# Designing a minibinder for 4-carboxymuconolactone decarboxylase

How can a small protein cover hydrophobic side chains when charged ones lie right beside them? Burying nonpolar surface is favourable, but taking water away from a charge is costly. This largely helical site on 4-carboxymuconolactone decarboxylase, from Streptomyces, poses that problem for our 72-residue minibinder.

Target sequence: MTTSATTTATMAGTTAGTTTAETATTARETGRVDFAKAAPKAFKALISLDAAAREGLDPALVELVQIRSSQLNNCAYCLHMHTTDAHEAGESNERIALAGVWEEAGKAGFYTEKEQAALALTEAVTLLPGGVPDGVYERAARHFEERELAQLIALIFTINSWNRIAVTTRKVPGQD

Starting binder: NNDDDDDLRYLRRALAYFRRYPEDLEDFLRFFYGDDDDDDNEHLVRFDLNDPKDIVLLYYSLLYWRRFYKPQ

The two are predicted to dock like this:
């Protein structure tokens, strides 16, 4: 499971050499566009937006939002990245593991009211076809001042953007 | 809460990365600042290590750069 499937077999020339051999390299390298190298301006702009969105927000809350969005978008790469980063920053294994069931875990006291409001908004904005219910928005508005709430909204669509980049380009967790 | 403690943790993690991968520091700085002296260097991402907010920015710029631009 830690072994890269591409160490030798892909270059062994299982087929006659053709001009497409280079493009048919390892699945982990060439399945799709290399976003950061192909669009460096967009990549840097997203980093800048990410920094602006997280400024002044509680780092633990930010990580929970990023984990939940990554779960909902089925982004293994981002989920692995953010759970690893949260653990290295000292977040509890329980709070990380329970993020996908935060509503029940919140009743047991694992998350503050502010964290639960943020997670509810994260779900509504991420699963948007149903809109953002008034109750979800109003709950967030009770716990986030106007500037913080705008930043939380920005944080949510920013992590969704990272999730979509990783999923669209088929980034593989554990291959950093 | 202890913001200075958090900033030091971010800085230590960034430094630990560059200690393990020293050649990446030059590549990282070239990516964000460029090495061409005539371009319009409108740096969307800039690091002033005297500003605590820029320490956090440095860490996340490194995290996203190492994950999306130069995975190890």
């Amino acid at each position: 499971m830690t072994t890269s499937a591409t160490t030798t077999a892909t270059m062994a020339g299982t087929t006659a050499g053709t001009t497409t051999a280079e493009t048919a390299t390892t699945a982990r390298e060439t399945g799709r566009v290399d976003f950061a190298k192909a669009a460096p301006k967009a990549f840097k702009a997203l980093i800048s937006l990410d920094a602006a969105a997280r400024e002044g927000l509680d780092p633990a809350l930010v990580e929970l939002v990023q984990i939940r969005s990554s779960q909902l978008n089925n982004c293994a790469y981002c989920l692995h990245m953010h759970t690893t980063d949260a653990h290295e920053a000292g977040e509890s294994n329980e709070r990380i593991a329970l993020a996908g069931v935060w509503e029940e875990a919140g009743k047991a006291g694992f998350y503050t009211e502010k964290e639960q409001a943020a997670l509810a908004l994260t779900e509504a904005v991420t699963l948007l076809p149903g809109g953002v219910p008034d109750g979800v928005y109003e709950r967030a508005a009770r716990h986030f001042e106007e500037r913080e709430l705008a930043q939380l909204i920005a944080l949510i669509f920013t992590i969704n953007s990272w999730n979509r980049i990783a999923v669209t380009t088929r980034k593989v967790p554990g291959q950093d | 809460n202890n913001d200075d403690d958090d900033d030091l943790r971010y800085l230590r993690r960034a430094l630990a990365y560059f200690r393990r991968y020293p050649e990446d520091l030059e590549d990282f700085l070239r990516f964000f600042y460029g090495d061409d002296d005539d371009d319009d260097n409108e740096h969307l991402v800039r690091f002033d290590l005297n500003d605590p907010k820029d320490i956090v920015l440095l860490y996340y710029s490194l995290l996203y750069w190492r994950r999306f631009y130069k995975p190890q």

Every structure and binding outcome here is computed, and none is measured. Each step makes one mutation in the best binder so far, which we call the reference.

## Step 1: Tyr59→Arg

Q: Does Tyr59→Arg favour binding or disfavour it?

A: It is predicted to disfavour it strongly. Tyr59, on the binder's third helix, hydrogen-bonds to target Asp85. Arginine could in principle pair with that carboxylate, yet no reliable bound arrangement emerges. A complementary charge apparently cannot replace the tyrosine, so we keep the reference.

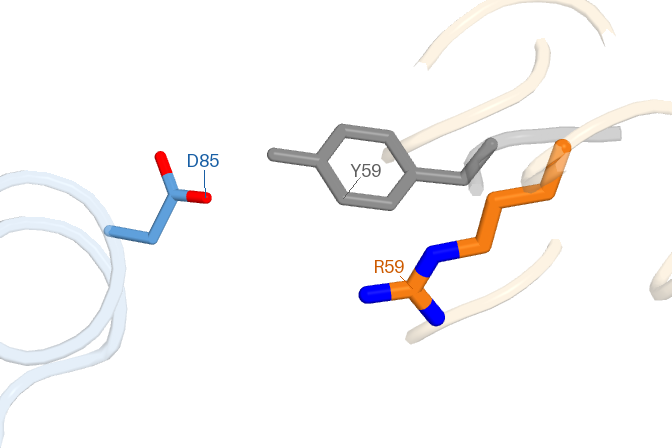
Tyr59→Arg near target Asp85, with the old side chain gray, the new one orange and the target residue blue. Throughout, dashed lines are the polar contacts of just the one model drawn; the discussion ignores those that don't recur across predictions.

## Step 2: Leu63→Met

Q: Would Leu63→Met make the binder better?

A: Probably not; predicted binding looks unchanged, and leucine stays. This third-helix leucine rests against target Met81, whereas methionine only grazes target Asp85. That aspartate gains a salt bridge to binder Arg67 but loses its bonds to binder Arg13 and Tyr59. The changes may roughly cancel.

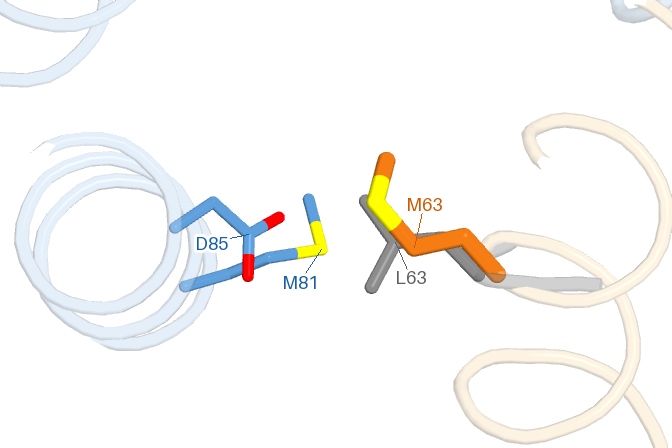
Leu63→Met with target Met81 and Asp85.

## Step 3: Tyr69→Phe

Q: Is Tyr69→Phe enhancing, neutral or detrimental for affinity?

A: Highly detrimental, by prediction, so tyrosine stays. In the loop after the third helix, Tyr69 lies against target Ala36 and Lys37. Phenylalanine lacks only the hydroxyl, yet the binder's placement becomes uncertain. That hydroxyl has no evident target partner, so the contacts leave the loss unexplained.

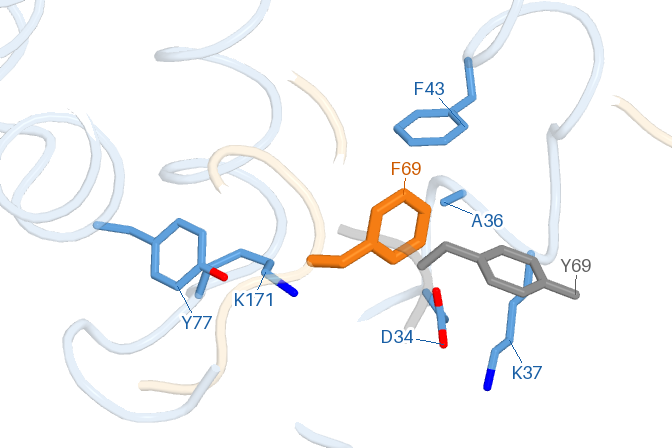
Tyr69→Phe laid onto the reference pose, near target Ala36, Lys37 and Phe43.

## Step 4: Phe31→Leu

Q: Which way does affinity move with Phe31→Leu?

A: Sharply downward, the prediction says. Phe31, on the second helix, nestles against target Pro40, Phe43 and Lys44, with a backbone hydrogen bond to the lysine. Leucine gives no convincing complex, perhaps because a smaller, branched side chain cannot cover the same surface as a flat ring. We keep phenylalanine.

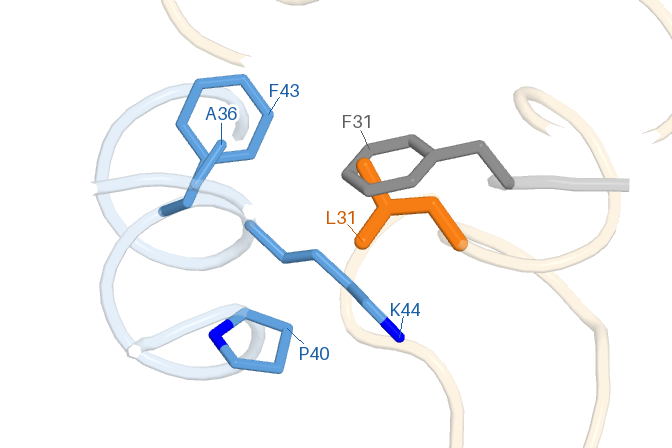
Phe31→Leu among target Ala36, Pro40, Phe43 and Lys44.

## Step 5: Tyr59→Val

Q: Does Tyr59→Val reduce affinity for the target?

A: Yes, predicted affinity falls steeply, and the reference stands. Valine cannot make tyrosine's hydrogen bond to target Asp85, and the variant has no dependable docking position. But that bond disappears harmlessly in step 2, so losing the ring's bulk may matter more.

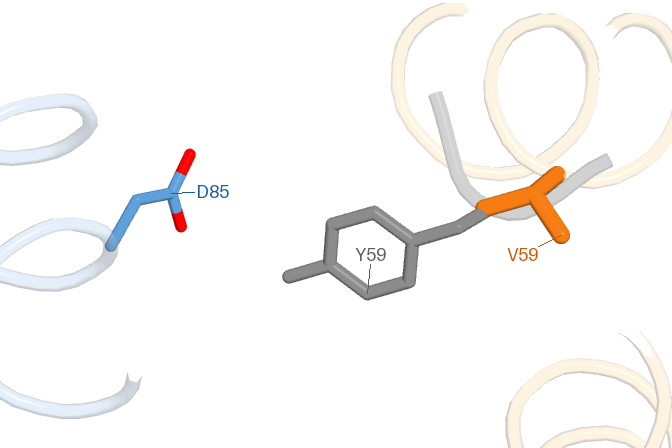
Tyr59→Val beside target Asp85.

## Step 6: Phe32→Ile

Q: Does Phe32→Ile favour binding or disfavour it?

A: It heavily disfavours modelled binding and is dropped. Phe32, on the second helix, leans on target Ile47; with isoleucine, the binder cannot be placed reliably. As at neighbouring position 31, hydrophobicity alone seems insufficient. Isoleucine has less reach, and its branching near the backbone may also suit the helix poorly.

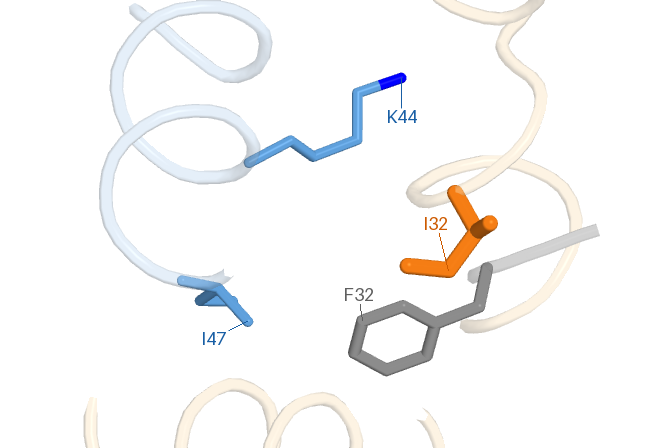
Phe32→Ile with target Lys44 and Ile47.

## Step 7: Phe68→Lys

Q: Would Phe68→Lys improve the binder?

A: Probably not; the prediction is far worse. At the end of the third helix, Phe68 sits among target Phe43, Tyr77, Trp162, Ile165 and Ala166. Lysine removes the ring and brings a charge to this largely nonpolar pocket, which plausibly explains why no credible complex appears. Phenylalanine stays.

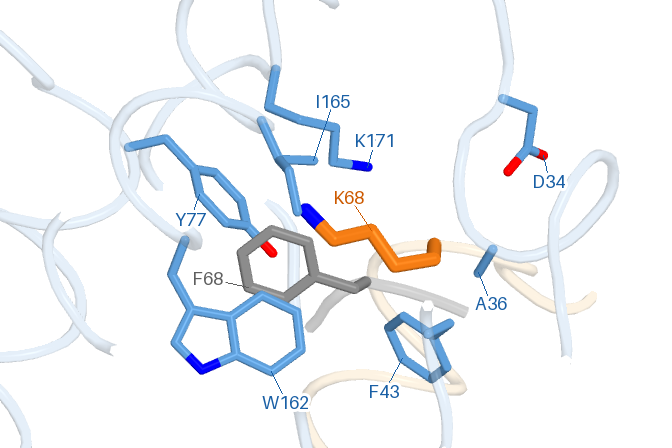
Phe68→Lys among target Phe43, Tyr77, Trp162 and Ile165.

## Step 8: Tyr59→Met

Q: How would you classify Tyr59→Met: enhancing, neutral or detrimental?

A: Severely detrimental to computed affinity, so we retain tyrosine. Methionine has no hydroxyl to offer target Asp85, and the binding arrangement is again unresolved. Charged, branched and flexible replacements all fare badly, suggesting that the aromatic ring helps support the binder's shape.

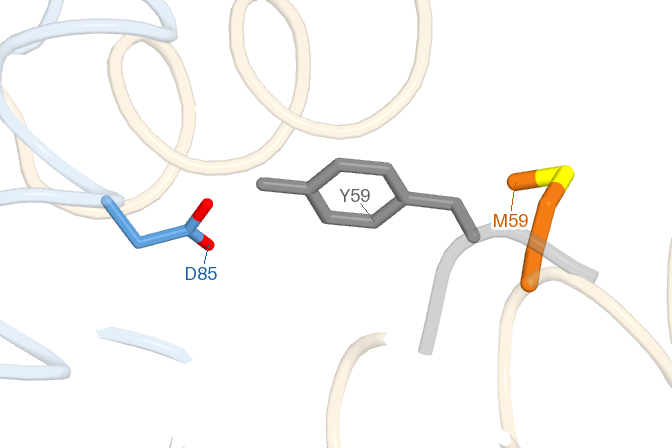
Tyr59→Met laid onto the reference pose beside target Asp85.

## Step 9: Arg66→Gln

Q: In which direction does Arg66→Gln move affinity?

A: Downward, by prediction, and arginine stays. Arg66, on the third helix, only brushes target Asp176, while glutamine makes no lasting target contact. Opposite charges attract even without a close salt bridge, so removing the positive charge may account for the decline.

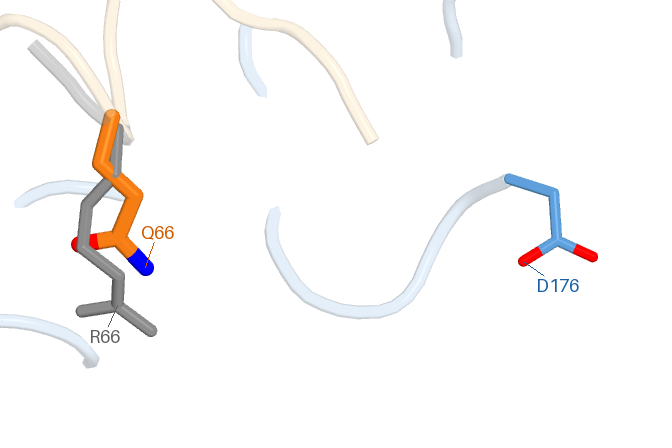
Arg66→Gln near target Asp176.

## Step 10: Tyr64→Lys

Q: Does Tyr64→Lys reduce the binder's affinity?

A: No, predicted affinity rises greatly, and this becomes the reference. Tyr64, on the third helix, contacts target Ile47, Asp50, Met81 and Trp162, hydrogen-bonding to Asp50 and Trp162. Lysine still lies against Met81 and Trp162, but forms a salt bridge with Asp50 and a hydrogen bond to target Gln66. Its hydrocarbon stem seems to suit the nonpolar wall while its charged tip finds partners.

The whole binder also shifts. Its Arg9 and Tyr10 now hydrogen-bond to the backbones of target Ala89 and Ala60, respectively, and Tyr10 meets target Pro59. Meanwhile, binder Arg13, Phe31 and Leu44 let go of target Asp85, Pro40 and Ala45, respectively. Some of the gain may come from this repositioning.

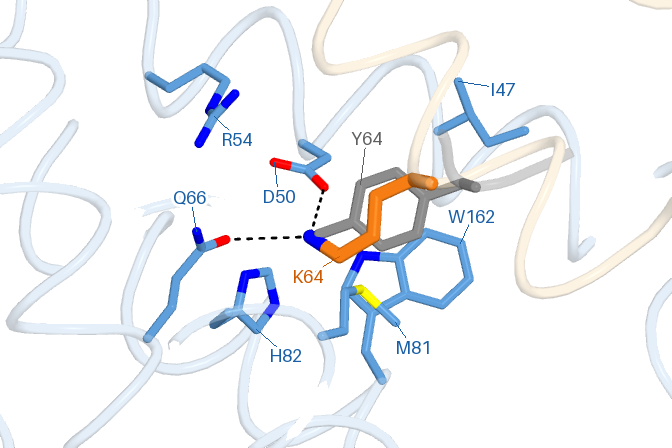
Tyr64→Lys with target Asp50, Gln66, Met81 and Trp162.

## Step 11: Leu63→Lys

Q: Is binding favoured or disfavoured by Leu63→Lys?

A: Neither, the prediction suggests, so leucine remains. In the current reference, Leu63 just skims target Asp85. Lysine forms salt bridges with target Asp85 and Glu88, but binder Arg13 loses its own bridge to Glu88, and binder Tyr10 loses its bond to target Ala60. The new interactions may simply replace old ones.

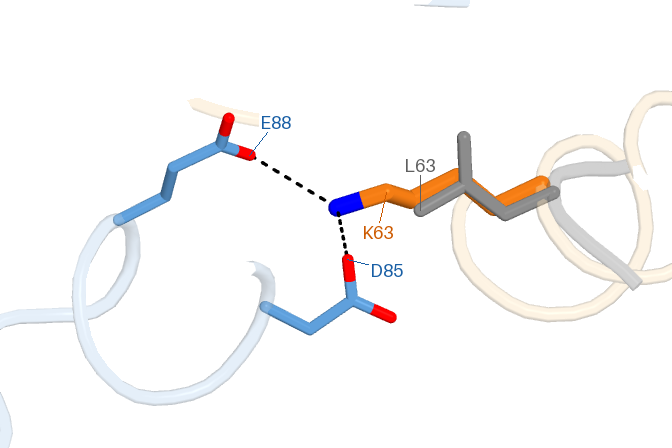
Leu63→Lys beside target Asp85 and Glu88.

## Step 12: Tyr10→Arg

Q: Would Tyr10→Arg make a better binder?

A: Probably not; modelled binding is about level, and we keep tyrosine. From the first helix, either side chain lies against target Pro59 and Ala89. Arginine trades the hydrogen bond to target Ala60 for a salt bridge with target Glu63. Elsewhere, binder Phe32 gains contact with target Lys44, while binder Arg9 loses its bond to Ala89. It looks like an even exchange.

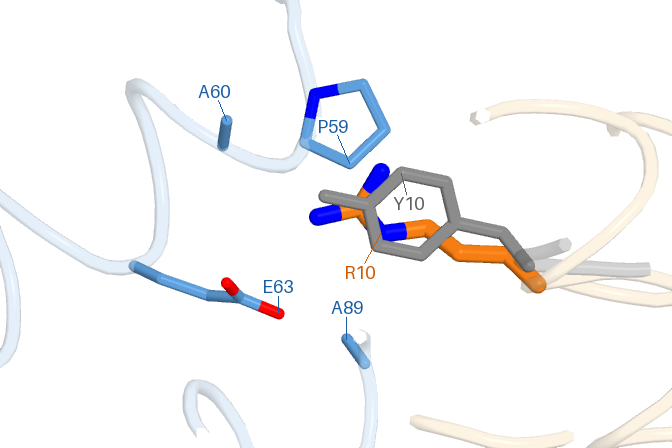
Tyr10→Arg with target Pro59, Ala60, Glu63 and Ala89.

## Step 13: Tyr10→Phe

Q: Is the effect of Tyr10→Phe enhancing, neutral or detrimental?

A: Strongly detrimental to predicted affinity, so the reference holds. Phenylalanine cannot hydrogen-bond to the backbone of target Ala60, and no trustworthy complex emerges. Yet steps 11 and 12 lose that bond without harm. Since arginine is tolerated, this position may need a polar tip more than any particular bond.

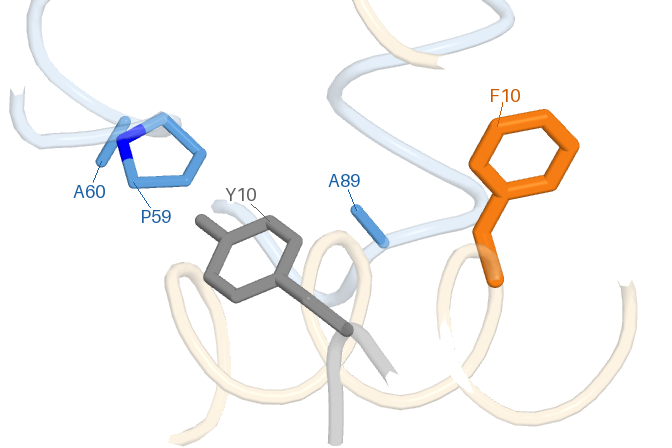
Tyr10→Phe laid onto the reference pose near target Pro59, Ala60 and Ala89.

## Step 14: Lys64→Pro

Q: Where does affinity go with Lys64→Pro?

A: Far downward, as computed, and lysine stays. Proline cannot reproduce lysine's bonds to target Asp50 and Gln66. Lacking a backbone amide hydrogen, it may also distort the third helix. Either effect could explain why the binder finds no clear seat.

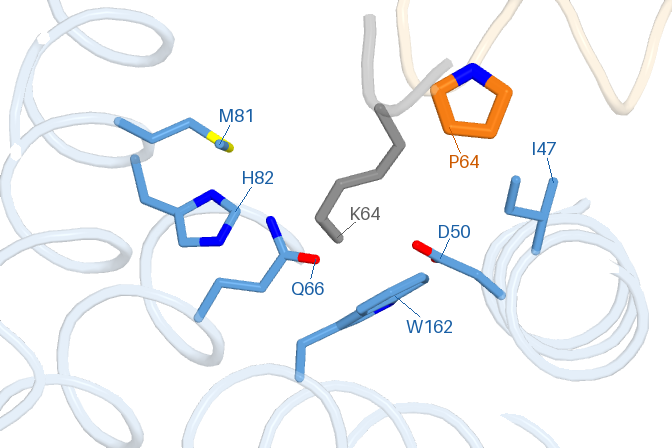
Lys64→Pro among target Asp50, Gln66, Met81 and Trp162.

## Step 15: Ser61→Ala

Q: Does Ser61→Ala lower affinity?

A: No, predicted affinity increases, and we carry alanine forward. Ser61, on the third helix, lightly touches target Ile47 and Ala51; alanine grazes only Ile47. Binder Phe32 and Asp40 gain contacts with target Lys44 and Lys41, respectively, while binder Tyr10 loses its bond to target Ala60. With so little direct contact, the benefit may be indirect, since alanine favours helices and has no hydroxyl to bury.

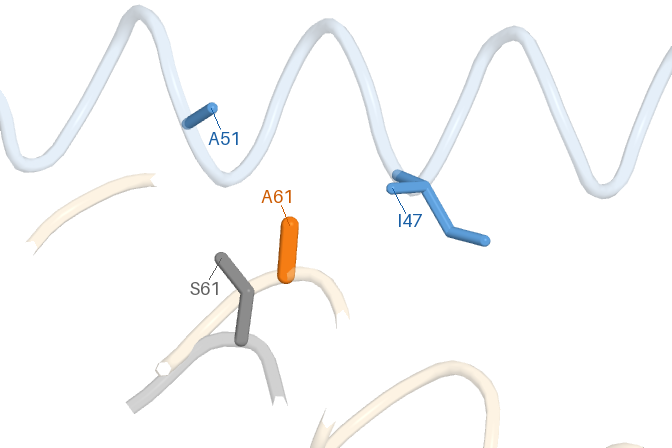
Ser61→Ala near target Ile47 and Ala51.

## What this target wants

The best design carries Tyr64→Lys and Ser61→Ala, and is predicted to bind far better than the starting binder.

Final sequence: NNDDDDDLRYLRRALAYFRRYPEDLEDFLRFFYGDDDDDDNEHLVRFDLNDPKDIVLLYYALLKWRRFYKPQ

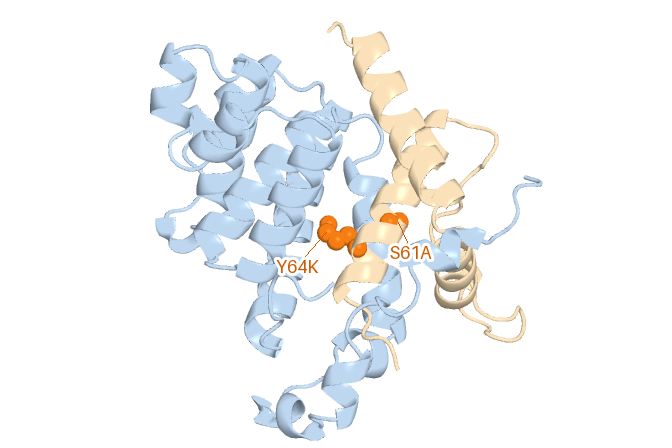
The final complex, with the target pale blue, the binder pale orange and the side chains from Tyr64→Lys and Ser61→Ala as orange spheres.

The predictions favour aromatic binder residues over the target's nonpolar surfaces: Phe68 in the pocket around Phe43 and Trp162, Phe31 and Phe32 along the helix bearing Lys44 and Ile47, and Tyr69 beside Ala36 and Lys37. They favour lysine at binder position 64, where its stem can pack while its tip reaches target Asp50 and Gln66.

Elsewhere on the binder, they favour a small alanine at 61, tyrosine at 59, positively charged arginine at 66, and a large side chain with a polar tip at 10. Position 63 accepts leucine, methionine or lysine.

They argue against replacing the rings at 31, 32 or 59 with nonaromatic side chains, putting lysine at 68 or proline at 64, and removing the hydroxyls of Tyr10 or Tyr69. An added salt bridge brings no predicted gain at 10 or 63, so weigh each new contact against those it displaces.